Stepwise changes to a nanobody directed at a response regulator receiver protein

The target was a response regulator receiver protein from Gammaproteobacteria, possibly a single domain of it.

Target sequence: MARILLIEDSPTDRAVFTQWLERGGHQVIFATNAEDGLELARKQLPDLVLMDVVLPGMSGFQATRALTRDGTTNKIPVLIVSTKSMETDRAWAMRQGAVDYVVKPPREEDLMARINQLVGAA

Starting nanobody, numbered sequentially rather than by an antibody scheme: QVQLVETGGGLVQAGGSLRLSCAASGRTRPFLHMAWFRQAPGTEREFVALIRVAGITEYADSVKGRFVISRDNDKNMAYLQMNSLKSEDTAIYYCGASERNYLEDIGDTSEYDYWGQGTQVTVSS

Computed backbone of the complex, before any changes:
């Protein structure tokens, strides 16, 4: 299965997404802020980054841009999961290099199908 | 090993239609970007259309409204539906793919990691 970096500062969302990912047979690496998440991405080279937009300090949009413009991490898909639901938010995410954008709260089956498509089914 | 194979080229009269297919093999996950380029004799390979893994498309101005790019991520396929074909559409059409999240210049062939061998499209008057 895949190694997934979850960048999420909400303890509730982190617990839910971790449970879903582990039930799906994935390993979870997590960070509670973007800066730590970027370092983990470079060092651990996960198969996918699940990125919250609203983070302390650097935003998930800024972190996505940093990942997609860094030659070390620019082949790791970044899926954004965010409470922001406007089309302009989705468009901005895509311009930063996110491969997909999911509005919170997602349904488990929907989120997991998207993740499995991006990392390849085991 | 990753391979891209184009099919669907051929000879067609002006005003006609063709559908090109690009099959990717040797890879389990979809490419983040798939694109069609074309090259006429004596020219450089030029951008035609791009489709991102989430389905967002971009087109060269010369084909907007006539060509439609699509993909099937489960089958690792990309397609180019070419309608209202003109003699200037005559070219070898190449499928390209990139593993990168972000392409600095979608028309720059160096942004793409894999290429097919090409399929000839000839539009007769």
């Amino acid at each position: 299965m895949a190694r997934i970096l979850l960048i999420e500062d909400s303890p509730t969302d982190r617990a839910v997404f971790t449970q879903w990912l582990e039930r799906g047979g994935h390993q979870v690496i997590f960070a509670t802020n973007a800066e730590d998440g970027l370092e983990l991405a470079r060092k651990q080279l996960p198969d996918l980054v699940l990125m919250d937009v609203v983070l302390p300090g650097m935003s998930g949009f800024q972190a996505t841009r940093a990942l997609t413009r860094d030659g070390t991490t620019n082949k790791i898909p970044v899926l954004i999961v965010s409470t922001k639901s406007m089309e302009t938010d989705r468009a901005w995410a895509m311009r930063q290099g996110a491969v997909d954008y999911v509005v919170k709260p997602p349904r488990e089956e929907d989120l997991m199908a998207r993740i499995n498509q991006l990392v390849g089914a085991a | 090993q990753v391979q891209l194979v184009e099919t669907g080229g051929g000879l067609v009269q002006a005003g006609g239609s063709l559908r090109l297919s690009c099959a990717a093999s040797g890879r389990t996950r979809p490419f983040l970007h798939m694109a069609w380029f074309r090259q006429a004799p004596g020219t450089e390979r030029e951008f035609v259309a791009l489709i991102r893994v989430a389905g967002i498309t971009e087109y060269a101005d010369s084909v907007k409204g006539r060509f439609v790019i699509s993909r099937d991520n489960d089958k690792n396929m990309a397609y180019l539906q070419m309608n209202s074909l003109k003699s200037e559409d005559t070219a070898i059409y190449y499928c390209g793919a990139s593993e990168r999240n972000y392409l600095e210049d979608i028309g720059d062939t160096s942004e793409y990691d894999y290429w097919g061998q090409g399929t000839q499209v000839t539009v007769s008057s």

All structures and effects on binding described here were computed, not measured in a laboratory.

Step 1 applied V53Y+N101F to binder Val53 in CDR2 and Asn101 in CDR3. Neither had assignable contacts, because the starting design could not be placed reliably on the target. With both swaps, the binder was predicted to grip more loosely than the incumbent. Its placement remained uncertain, leaving no structural explanation.

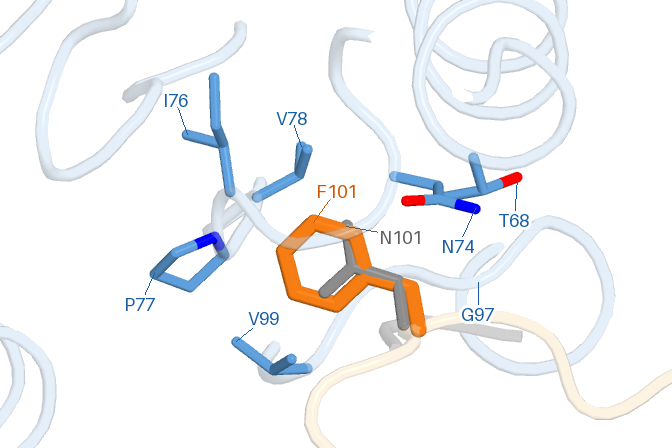
N101F with target Asn74, Ile76, Pro77 and Val99, the old side chain in gray, the new in orange and target residues in blue. Here and below, any dashes link polar atoms that lie close in one sampled model; the description keeps to bonds found in a majority of the models.

Step 2 tried N101W at the same unplaced CDR3 asparagine. The modelled interaction was undermined. The larger aromatic side chain produced no dependable binding mode, and the starting design was retained.

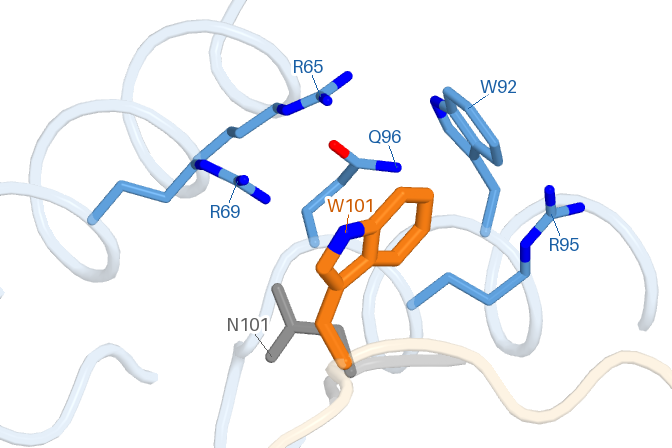
N101W with target Arg65, Arg69, Trp92 and Arg95, the old binder overlaid on the new pose.

Step 3 made P30S in CDR1, where the proline had no known partner. Carrying it, the binder was expected to bind much like the incumbent, which stayed. The complex was still unresolved, suggesting that a more flexible backbone here was not enough.

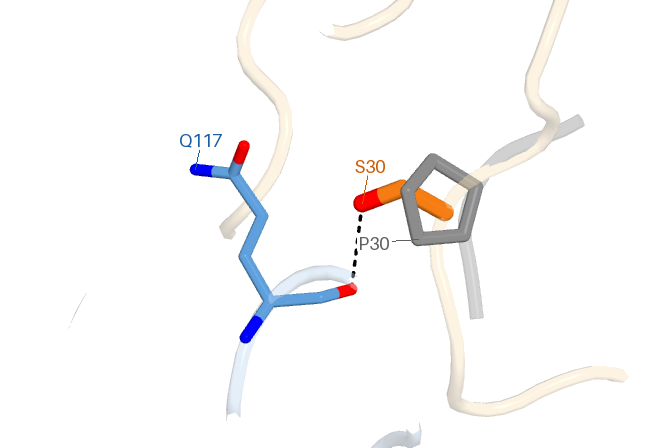
P30S with target Gln117.

Step 4 made R29F at the neighboring CDR1 arginine, also without defined contacts. The predicted grip loosened. Trading charge for an aromatic ring left the orientation unsettled, and the cause of the loss could not be traced.

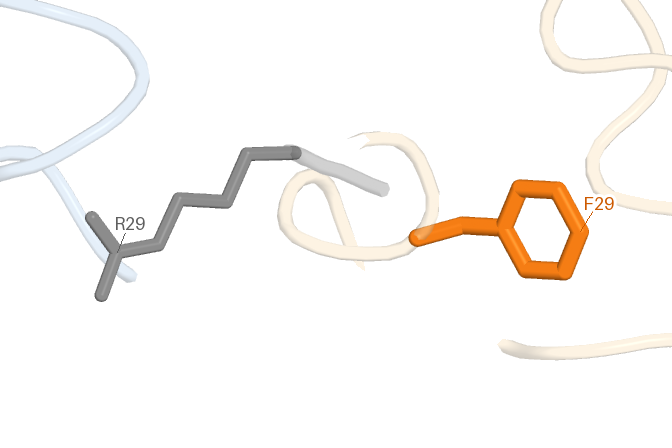
R29F with the old binder overlaid on the new pose and no target residue near enough to draw.

Step 5 combined P30L+L32G at CDR1 positions that still lacked established partners. The computed interaction was strengthened, and this design became the incumbent. Leu30 rested against target Gln117, while Gly32 made no consistent contact. Leucine may have supplied nonpolar surface that serine could not, or glycine may have let the loop rearrange; their contributions were not separated.

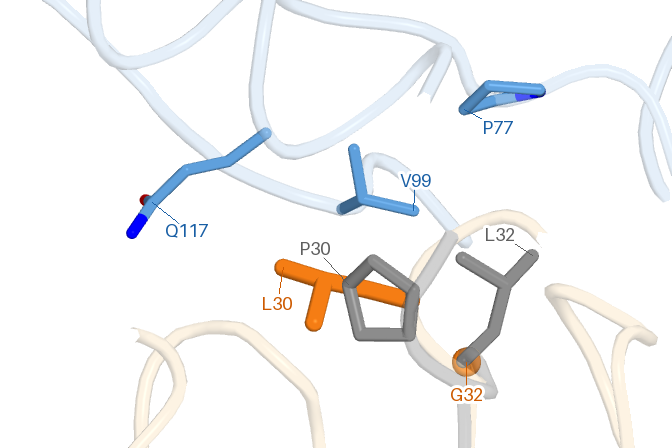
P30L+L32G with target Pro77, Val99 and Gln117.

Step 6 introduced T28K in CDR1, where threonine only grazed target Gly120. Carrying it, the binder was predicted to bind far better, and the swap was kept. Lys28 lay against Gly120, although binder Tyr102 lost its contact with target Thr68. The longer side chain may have reached the target's C-terminal segment more easily, but this modest change hardly explained so large a gain.

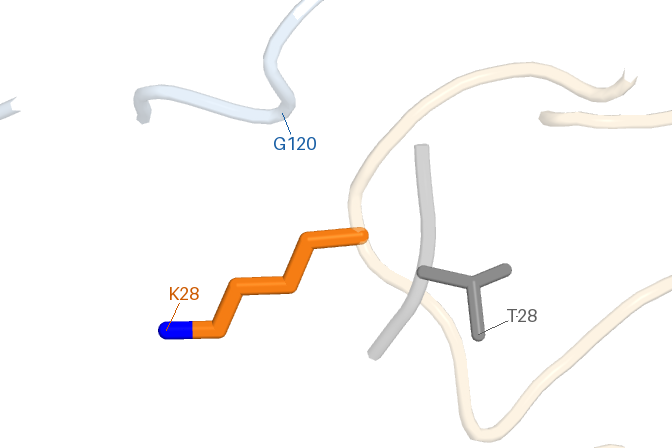
T28K with target Gly120.

Step 7 tested K28T+R52G. Lys28 had contacted target Gly120, while Arg52 in CDR2 lay on target Met94 and hydrogen-bonded to the backbone of Met94 and Ala98. The binder was predicted to hold on more loosely than the incumbent. Thr28 still touched Gly120 and hydrogen-bonded to its backbone, but Gly52 had no lasting contact, and binder Ala54 left target Asp100. New polar contacts elsewhere, including a salt bridge from binder Asp113 to target Lys75, evidently did not compensate. Either swap could have contributed.

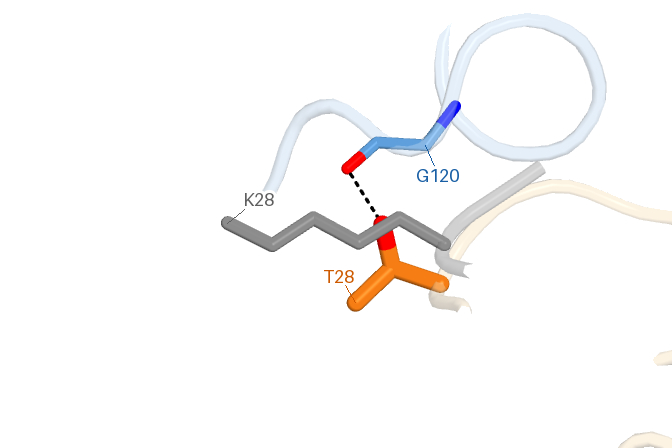
K28T with target Gly120.

Step 8 made N101K. In the incumbent, binder Asn101 formed a main-chain hydrogen bond with target Asn74, also bonded to the backbone of Asn74 and Ile76, and touched Val99. The modelled interaction was severely undermined, and no reliable placement survived. A positive charge was probably ill suited to this partly nonpolar site next to target Lys75.

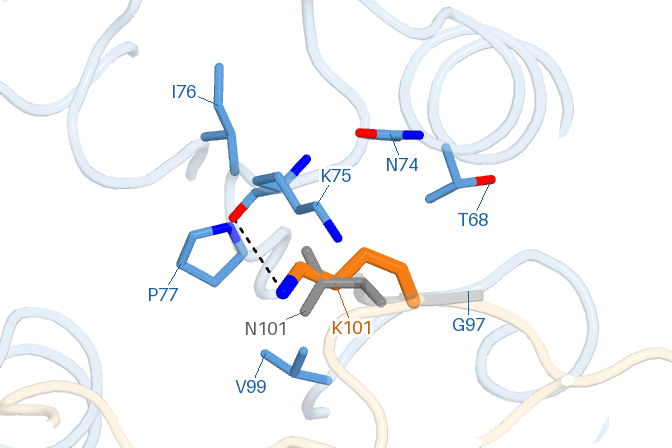
N101K with target Asn74, Lys75, Ile76 and Val99.

Step 9 repeated V53Y+N101F, now with Leu30, Gly32 and Lys28 present. Val53 only brushed target Val99 and Leu118, and Asn101 was held by the target's Asn74, Ile76 and Val99. Carrying the pair, the binder was predicted to bind far better, and both swaps were adopted. Tyr53 spread across target Val99, Asp100, Gln117 and Leu118 and hydrogen-bonded to Gln117. Phe101 kept the main-chain bond to Asn74 and nestled against Lys75, Ile76, Pro77 and Val99. The rings probably buried more nonpolar surface, though neither could be credited alone. The contrast with step 1 suggested that they helped only once the CDR1 changes had settled the binder's orientation.

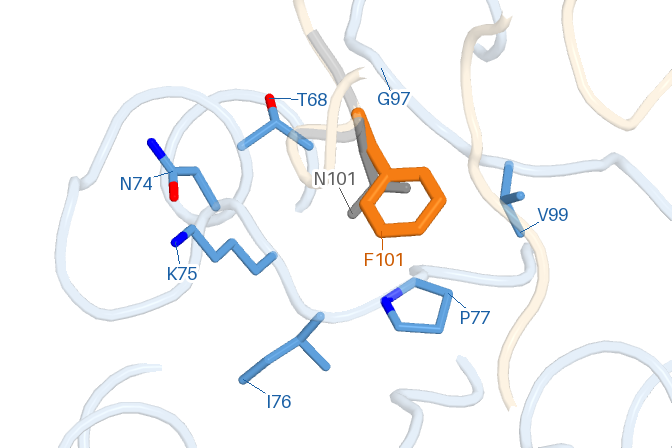
N101F with target Asn74, Lys75, Ile76, Pro77 and Val99.

Step 10 applied L30G+F101N, removing the leucine on target Gln117 and the ring against target Lys75, Ile76, Pro77 and Val99. The predicted grip was far looser than the incumbent's. The binder could no longer be positioned with confidence, plausibly because CDR1 and CDR3 lost nonpolar packing at the same time.

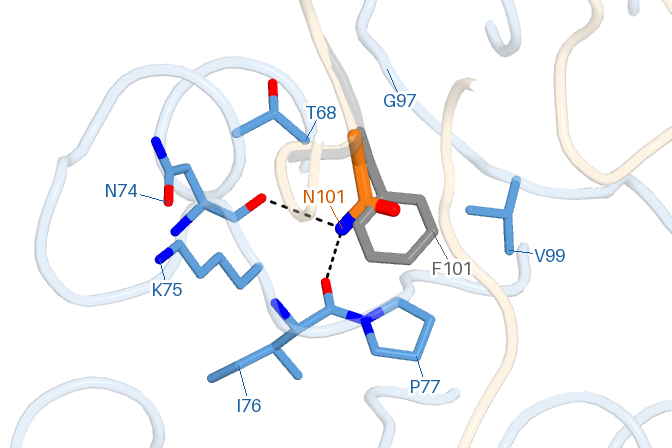
F101N with target Asn74, Lys75, Ile76, Pro77 and Val99.

Step 11 made R29V+R52E. Arg29 had leaned on target Val119, and Arg52 had bonded to the backbone of target Met94 and Ala98. The computed interaction was greatly weakened. Val29 found no stable partner, and Glu52 scarcely reached Met94. Binder Leu30 moved from target Gln117 to Pro77 and Leu118, while Tyr53 lost its Gln117 hydrogen bond and Asp100 contact. Glutamate cannot donate hydrogen bonds to backbone carbonyls as arginine can, which likely accounted for part of the loss.

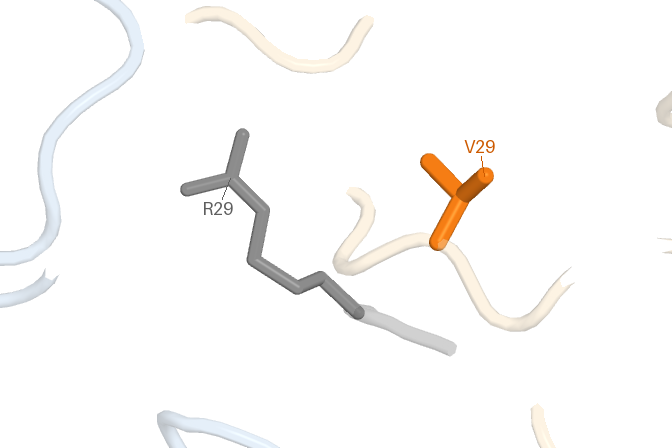
R29V with the old binder overlaid on the new pose and no target residue within drawing range.

Step 12 combined R29L+Y53F, replacing the arginine on target Val119 and the tyrosine that spanned Val99, Asp100, Gln117 and Leu118. Carrying these, the binder was expected to bind far worse, and it sat differently on the target. Leu29 met Gln117 and Ala121, Phe53 retained only Val99, and binder Arg52 lost its backbone hydrogen bonds. A new salt bridge from binder Glu58 to target Arg95 accompanied the shift. The tyrosine hydroxyl may have helped fix the orientation through Gln117, although the swap at 29 could equally have disturbed it.

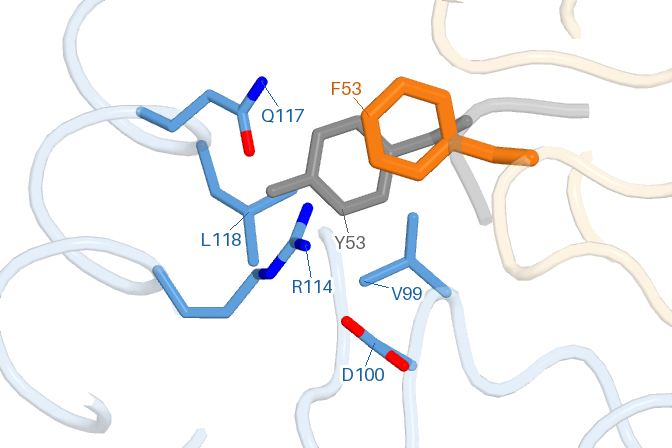
Y53F with target Val99, Asp100, Gln117 and Leu118.

Step 13 tested R52L by itself, at the arginine engaging target Met94 and Ala98. The binder was predicted to grip far more loosely. Leu52 made no sustained contact with the target. This single swap indicated that the site needed arginine's reach and hydrogen-bond donors, which leucine, glycine and glutamate all lacked.

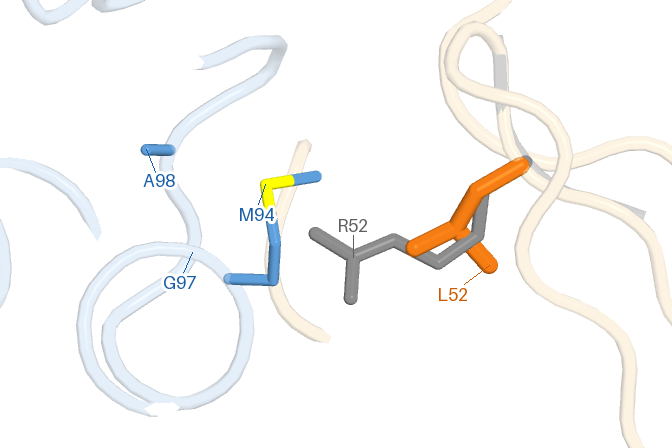
R52L with target Met94, Gly97 and Ala98.

Step 14 made I56A+Y102L. Ile56 in CDR2 had rested on target Met94, and Tyr102 in CDR3 on target Arg69. The modelled interaction was undermined. Ala56 fell out of contact, and Leu102 lay instead against Arg65 and Thr68. Binder Arg52 stopped packing on Met94, and the CDR1 contacts rearranged, with Arg29 leaving target Val119 and Leu30 leaving Gln117. Uncovering the methionine and removing the ring beside Arg69 were both plausible costs.

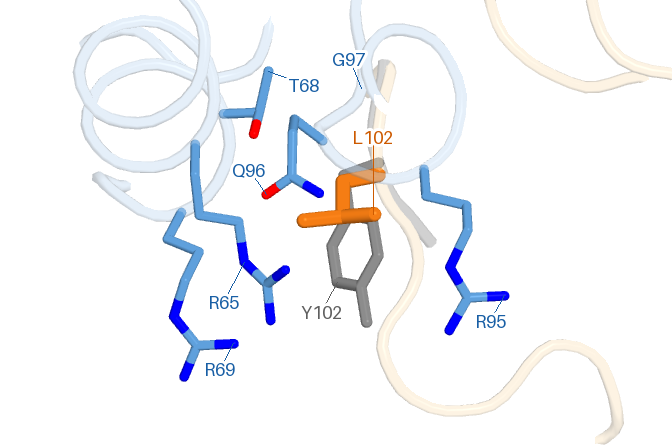
Y102L with target Arg65, Thr68 and Arg69.

Step 15 applied Y53I+F101W to the rings that flanked target Val99, with Tyr53 bonded to Gln117 and Phe101 set against Lys75, Ile76 and Pro77. Carrying the pair, the binder was predicted to bind far worse. No trustworthy arrangement emerged. Isoleucine offered neither ring nor hydroxyl, and tryptophan may have been too bulky, but the effects could not be distinguished.

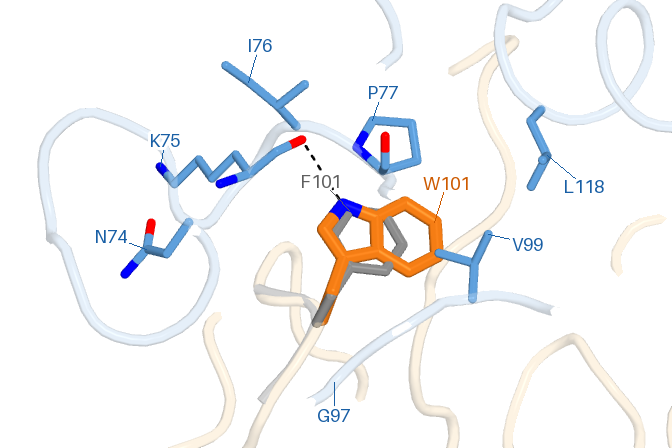
F101W with target Asn74, Lys75, Ile76, Pro77 and Val99.

Step 16 made R29Q+F101W, changing the arginine on target Val119 and the phenylalanine on the target's Asn74 to Pro77 loop. The computed grip was far looser. Gln29 hydrogen-bonded to the backbone of Leu118. Trp101 kept the main-chain bond to Asn74 and added a bond to the Lys75 backbone, but no longer packed on Ile76, and binder Tyr53 left target Asp100. The new hydrogen bonds apparently did not offset a poorer fit, though these changes explained the large loss only in part.

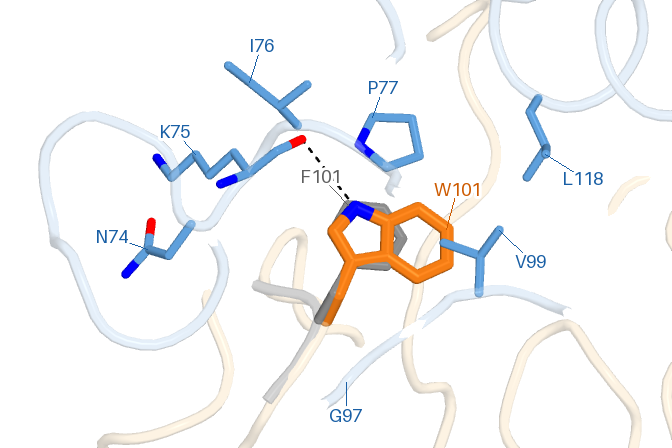
F101W with target Lys75, Ile76, Pro77, Val99 and Leu118.

Step 17 tested Y53D+Y102R, replacing the tyrosine on target Val99, Asp100, Gln117 and Leu118 and the tyrosine on target Arg69. The predicted interaction was sharply weakened, and the binder's placement became uncertain. Besides removing both rings, the swaps may have put like charges together, binder Asp53 near target Asp100 and binder Arg102 near target Arg69.

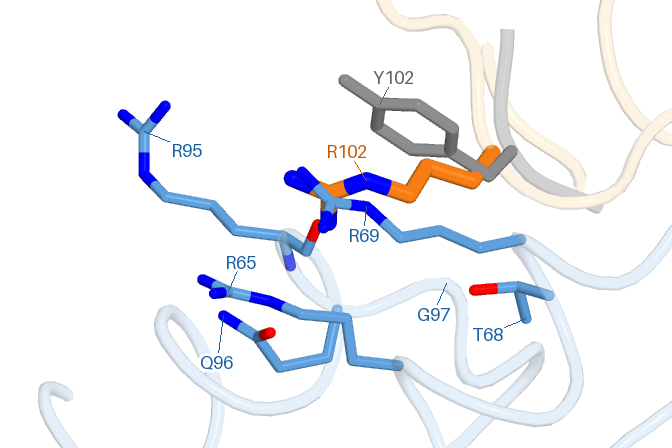
Y102R with target Arg65, Thr68, Arg69 and Arg95.

The best design was therefore that of step 9, carrying T28K+P30L+L32G+V53Y+N101F. It had a confidently modelled interface and was predicted to bind far better than the starting nanobody.

Final sequence: QVQLVETGGGLVQAGGSLRLSCAASGRKRLFGHMAWFRQAPGTEREFVALIRYAGITEYADSVKGRFVISRDNDKNMAYLQMNSLKSEDTAIYYCGASERFYLEDIGDTSEYDYWGQGTQVTVSS

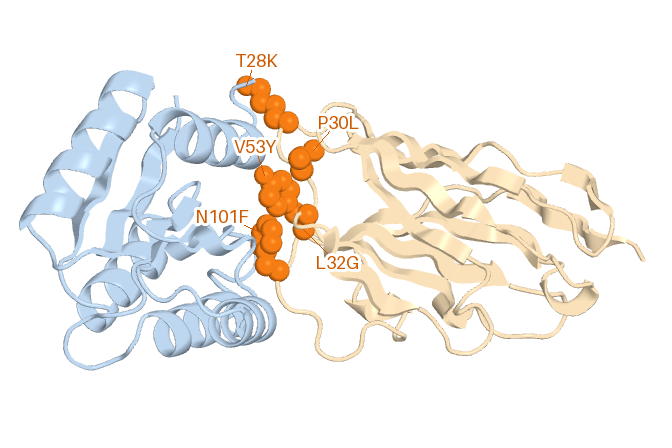
The final complex, with the target in pale blue, the binder in pale orange and side chains that differ from the start as orange spheres.

The predictions favored a binder with aromatic rings around target Val99: tyrosine at binder position 53, also hydrogen-bonding to Gln117, and phenylalanine at 101, against the Asn74 to Pro77 loop. These were favored as a pair, and only after CDR1 had changed. That loop did best with Lys28, Arg29 and Leu30 along target Gly120, Val119 and Gln117, together with Gly32. Position 52 called for arginine, whose long side chain could hydrogen-bond to the backbone of target Met94 and Ala98. Binder Ile56 on Met94 and Tyr102 on Arg69 appeared worth keeping, while the salt bridge from binder Glu99 to target Lys75 and the hydrogen bond from framework Asp74 to target Gln117 went untested.

The predictions disfavored replacing Arg52 and placing lysine or tryptophan at 101. Every design that replaced Arg29 or Tyr53 also fared worse, although most carried a second swap. Added hydrogen bonds or salt bridges did not rescue predicted binding when the existing packing and the Arg52 anchor were disturbed.